Designing a minibinder for a bacterial dTTP/UTP pyrophosphatase

The target is a bacterial dTTP/UTP pyrophosphatase, an enzyme that hydrolyzes these two nucleotides. The site considered here is a largely nonpolar face of one helix, bordered by a proline-rich loop and a few charged side chains.

Target sequence: MGAFHTLSALVLASNSPRRRDLLGSLGLALEICPSNAPEPPPLPGEAPKDYAKRMALLKTLDVAVLYPDCAVLGADTIVVLPAEGSAPAQVLGKPVDEADALRMLTLLSGRAHQVITGCCLALPGQAERVCFAEVTEVVMRASSREELCAYIATGEPADKAGAYAIQGLGGFLVERINGSYTNVVGLPVAECAQHLLDRGLIAAR

Starting binder, 83 residues: MITKEELERELKERFDYLAEAAERGEDVSEEMKEFAERLMELYEEADEGKQPVVLEFIYALIELLYDEGLYKEARELMDFLRQ

All structures and binding effects described here are computed predictions, not experimental measurements.

The binder meets the target with helices 3 and 4. They cover L57, L58, L61 and V65 of the target helix and reach P38, P40, L43 and P44 of the target loop, with salt bridges to target D62 and R129. Each design is made from, and compared with, the best one so far, called the parent. Substitutions are always in the binder.

We begin with L81F in helix 4, where the leucine rests against target P38. The substitution is predicted to destabilize the complex. Phenylalanine still reaches that proline, but binder M78 and R82 lose it, and binder Y59 loses target L43. The larger ring probably disturbs the surrounding fit. The starting sequence remains the parent.

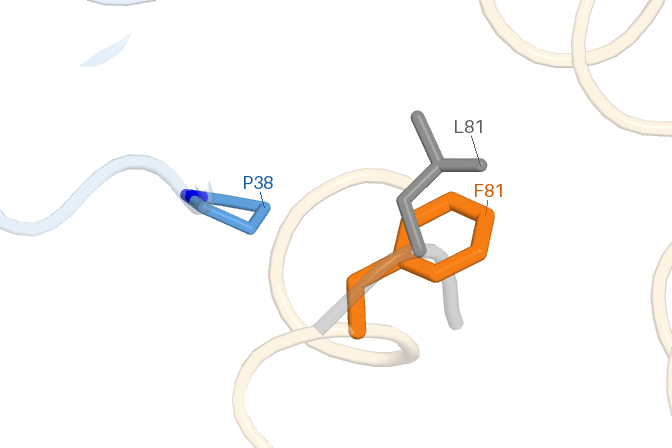
L81F beside target P38, with the old side chain in gray, the new one in orange and the target in blue. Each close-up shows one of several predicted models, with close polar atoms joined by dashes; some don't hold up in repeat predictions, and the text doesn't count them.

In E41R+F57A+R75Q, only one of the replaced residues has a steady partner: R75 in helix 4 lies against target V65. This design scores above the parent and replaces it. Binder Q75 trades the valine contact for a hydrogen bond to target D62. An amide suits a carboxylate partner, so this bond may help, but its effect cannot be separated from those of the other two substitutions.

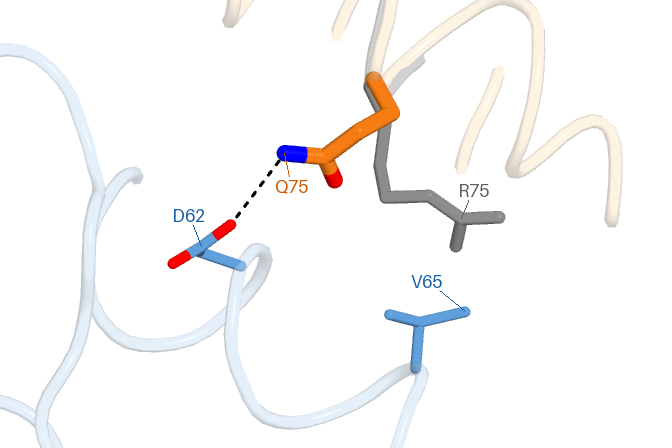
R75Q with target D62 and V65.

L55I alters a helix 3 leucine that touches target L43. Computed binding goes down, and leucine stays. Isoleucine touches the same residue, so the contacts do not explain the loss. Its branch close to the backbone may be less comfortable at this point in the helix.

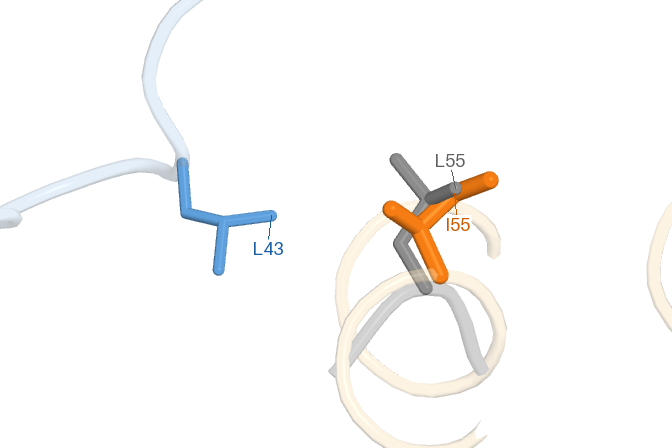
L55I with target L43.

Y59L replaces a helix 3 tyrosine that contacts target P40, L43, R54 and L58 and hydrogen bonds to that arginine. The modelled interaction gets stronger, and the substitution is carried forward. Leucine gives up the hydrogen bond and target P40 but keeps the other contacts, while binder L55 now reaches target P40 and P41. A smaller nonpolar side chain may let the helix settle closer to the loop, which could outweigh a lost hydrogen bond.

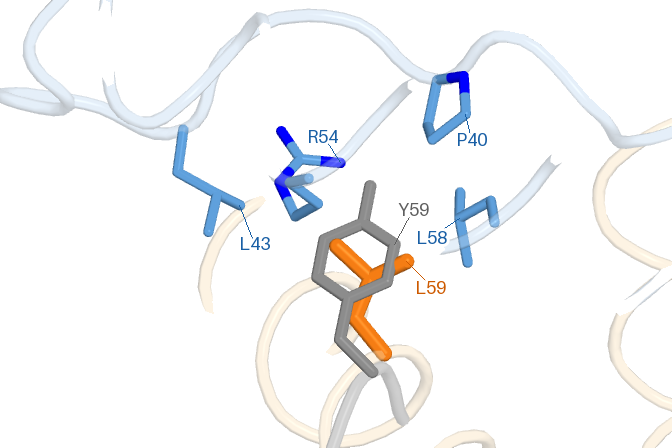
Y59L among target P40, L43, R54 and L58.

E23A removes a charge from helix 1, at a position with no steady target contact. The design scores about level with the parent, which is kept. Alanine makes no contact either, the likely reason for the indifference.

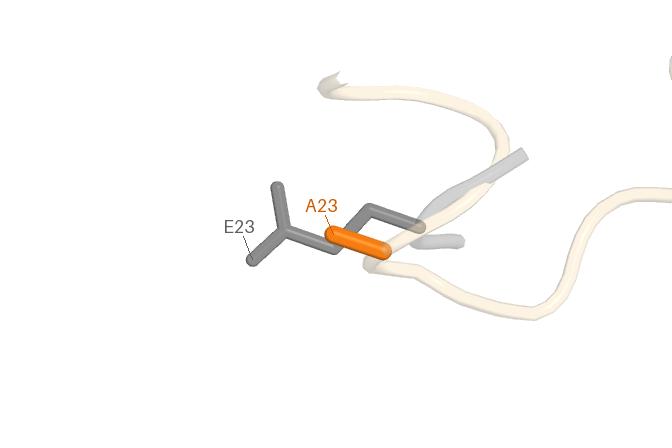
E23A, with no target residue near enough to show.

G49E puts a charged side chain on a binder loop whose glycine does not engage the target. Computed binding is essentially unchanged, and the parent stands. The glutamate finds no partner, and the loop apparently tolerates it.

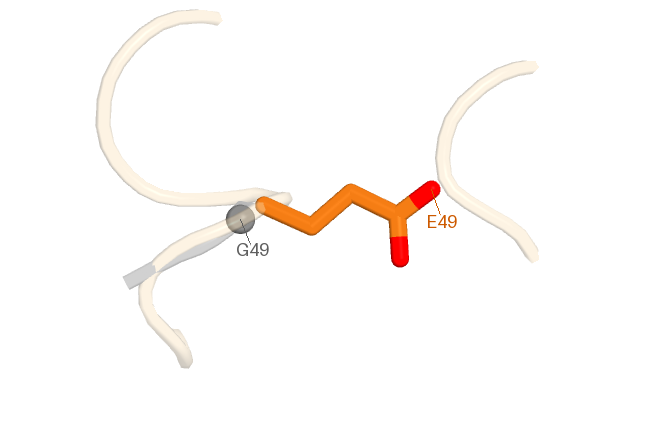
G49E, with no target residue in range.

E56R+E63I+L81M changes three interface residues. In the parent, E56 touches target L43, E63 forms a salt bridge with target R129, and L81 touches target P38. The result is a poorer predicted binder and is set aside. Binder R56 keeps its contact and adds a hydrogen bond to the backbone of target P44, and binder M81 stays on the proline. Binder I63 meets target L57 but cannot form the salt bridge. In addition, binder L55 and L59 lose target P41 and L58, respectively. The missing charge pair is a plausible cause, though any of the three substitutions could contribute.

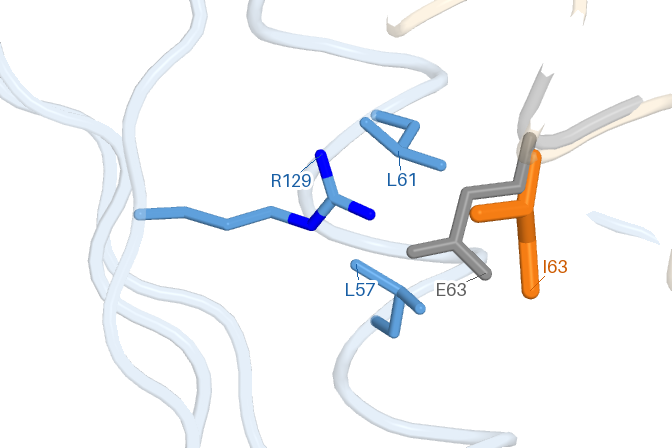
E63I with target L57, L61 and R129.

A74V enlarges a helix 4 alanine that has no steady contact with the target. It is predicted to stabilize the complex and joins the parent. Valine reaches target V65, probably filling a small nonpolar gap. Nearby, binder Q75 gains target V65 and binder Y71 gains target P68. Binder E63 shifts its packing from target R129 to L57 while keeping the salt bridge, and binder L59 loses target L43.

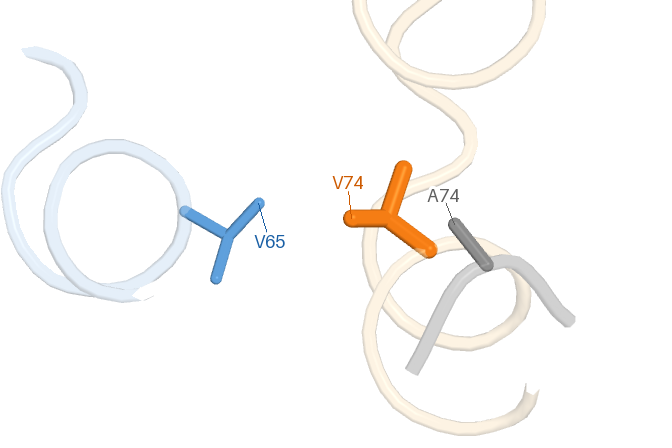
A74V with target V65.

M78W changes a helix 4 methionine that lies among target P38, L58, L61 and D62. Computed binding goes down sharply, so methionine is retained. Tryptophan gains target A37 and loses target L61. Helix 3 also rearranges: despite some new contacts, including a salt bridge from binder E56 to target R54, binder P52 loses target P44 and binder L55 loses target P40 and L43. The rigid indole seems too bulky for a space that flexible methionine fits, and may lever that end of helix 3 off the loop.

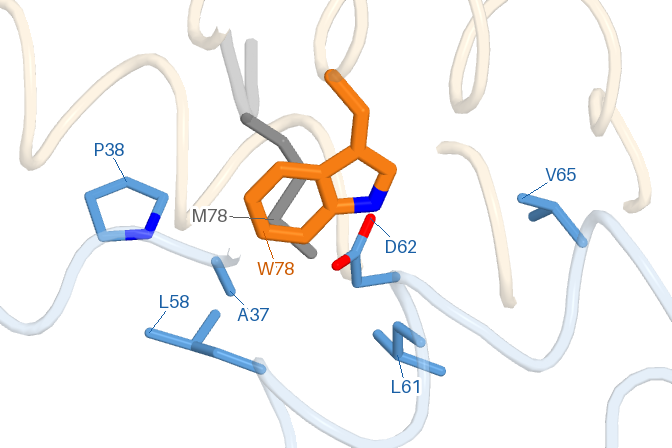
M78W among target A37, P38, L58, L61, D62 and V65.

Y66F removes the hydroxyl from a helix 3 tyrosine lying against target L61, A64, V65 and Q126. The modelled interaction is about as strong as before, and the parent is unchanged. Phenylalanine keeps the three nonpolar partners but not the glutamine. Binder Y71 also loses target P68 and Q126, hydrogen bond included. This suggests that the ring does most of the work and that these edge contacts add little.

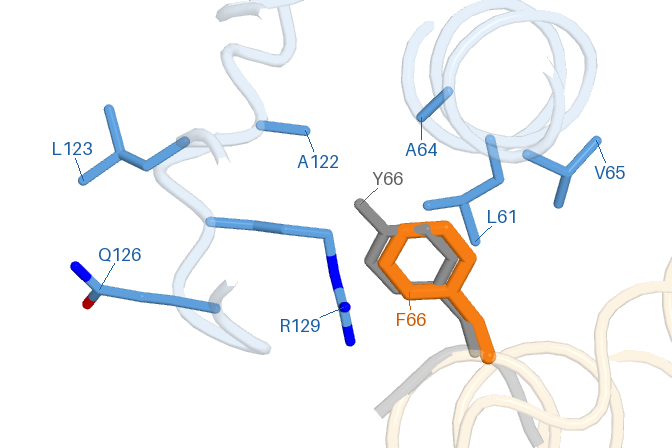
Y66F with nearby target residues, including L61, A64, V65 and Q126.

P52S+Y66R+V74I alters the same tyrosine, along with the proline that touches target P44 and the valine that touches target V65. The design scores far below the parent and is dropped. It cannot be placed reliably on the target, so its contacts are unknown. Putting a charge where an aromatic ring covered a nonpolar patch is a reasonable suspect, but the other two substitutions may share the blame.

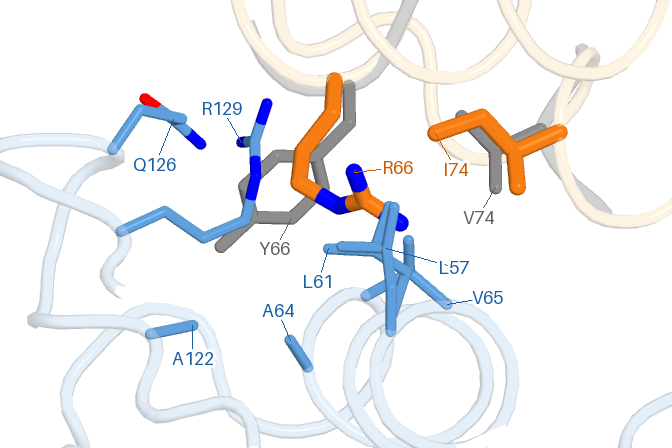
Y66R and V74I laid onto the parent's pose, near target residues including L61, A64, V65 and Q126.

In L55I+E63D+Q75H, the original leucine touches target P40 and L43, the glutamate touches target L57 and pairs with target R129, and the glutamine touches target V65. The modelled interaction gets much weaker, and none of the three is kept. Isoleucine only grazes its partners, aspartate holds the salt bridge but loses target L57, and histidine makes no steady contact. Binder Y71 also loses target P68. L55I was already unfavorable alone in an earlier parent, and several packing losses probably add up here.

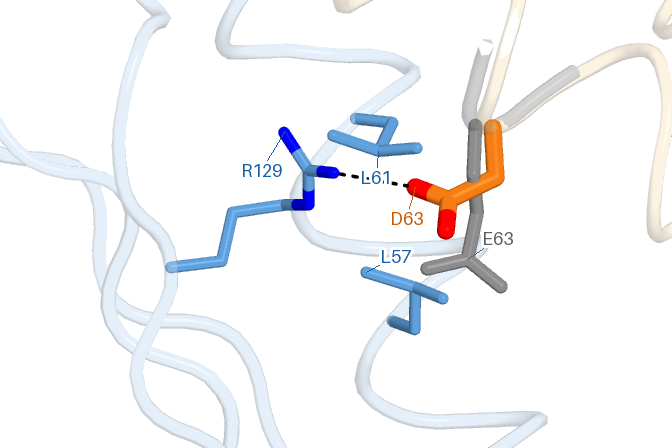
E63D with target L57, L61 and R129.

E73G removes a helix 4 side chain that has no lasting contact with the target. Computed binding hardly moves, and the parent stays. Glycine makes no contact either. It generally makes helices less stable, but no such cost is evident in this comparison.

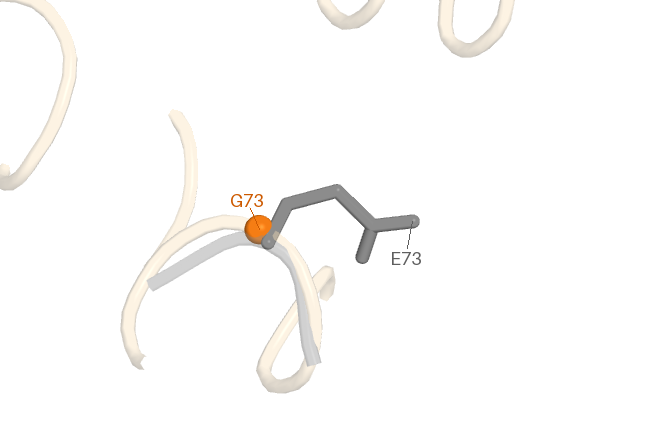
E73G, with no target residue close enough to draw.

L81V shortens the leucine that rests on target P38. This is a poorer predicted binder, so leucine remains. Valine touches both target P38 and P40, but binder L55 loses target P40 and binder Y66 loses target Q126. Since a larger and a smaller side chain have each lost ground here, leucine's particular shape appears to matter.

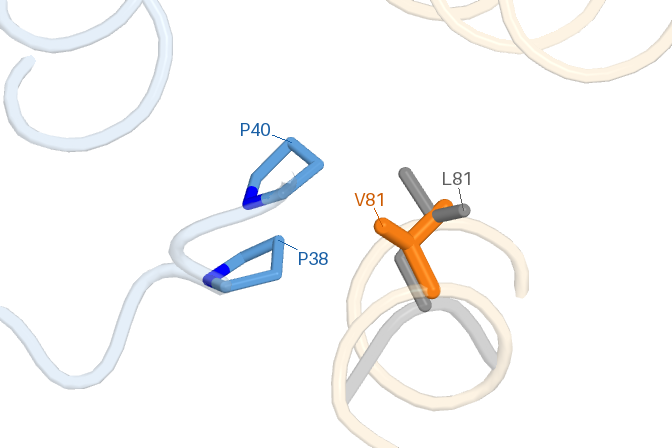
L81V with target P38 and P40.

E23A+L42D+E73G combines two earlier substitutions with one in helix 2, all at positions without steady target contacts. The design scores about the same as the parent and is not adopted. None of the new residues engages the target, which probably explains the result. It does not show that swapping leucine for aspartate is harmless to the binder's own fold.

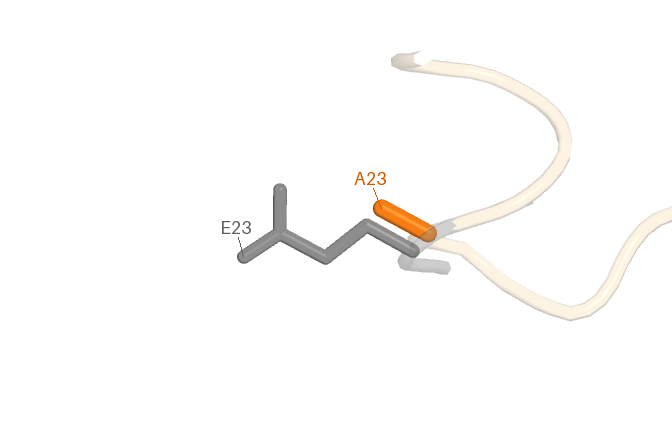
E23A in the combined design, with no target residue nearby.

K4A+R14E+S29A changes residues in helices 1 and 2 that likewise lack target partners. It is predicted neither to stabilize nor to destabilize the complex appreciably, and the parent is retained. The new side chains make no steady contacts. Binder Y71 loses target P68, again suggesting that this contact is dispensable.

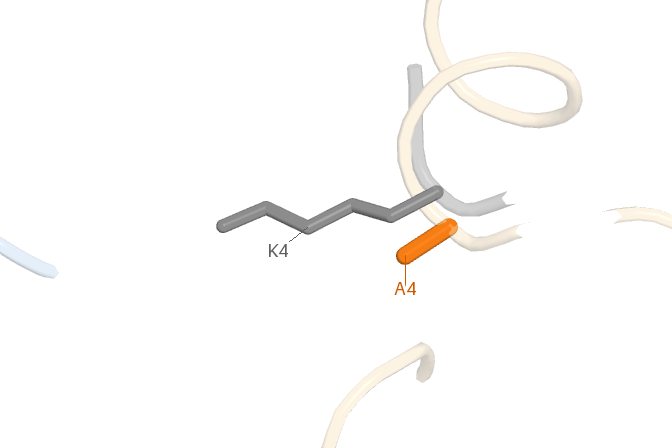
K4A, with no target residue within reach.

The best design overall carries E41R+F57A+Y59L+A74V+R75Q. It is a far better predicted binder than the starting sequence, and its interface is modelled with confidence.

Final sequence: MITKEELERELKERFDYLAEAAERGEDVSEEMKEFAERLMRLYEEADEGKQPVVLEAILALIELLYDEGLYKEVQELMDFLRQ

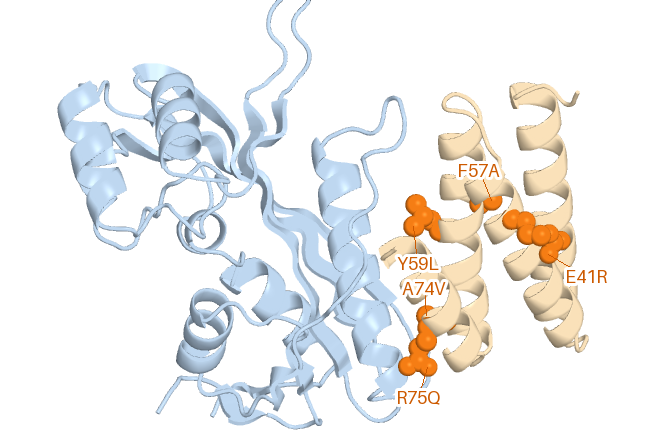
The final complex, with the target in pale blue, the binder in pale orange and the side chains that differ from the start as orange spheres.

For this target, the predictions favor closely fitted nonpolar side chains along its helix and proline-rich loop. On the binder, that means leucine at 55 and 81 against the loop, leucine in preference to tyrosine at 59 over target R54 and L58, valine at 74 against target V65, and flexible methionine at 78 between loop and helix. An aromatic ring at binder position 66, either tyrosine or phenylalanine, covers target L61, A64 and V65, while binder P52, E56, Y71 and Q75 add further packing. The favored design also keeps salt bridges from binder E63 and D67 to target R129 and from binder R82 to target D62, although none was tested alone.

The predictions disfavor bulky rings at binder positions 78 and 81, isoleucine at 55 and valine at 81. With less certainty, because the substitutions came in groups, they also argue against a charge at 66 and against replacing the glutamate at 63. Most changes away from the interface leave computed binding where it was.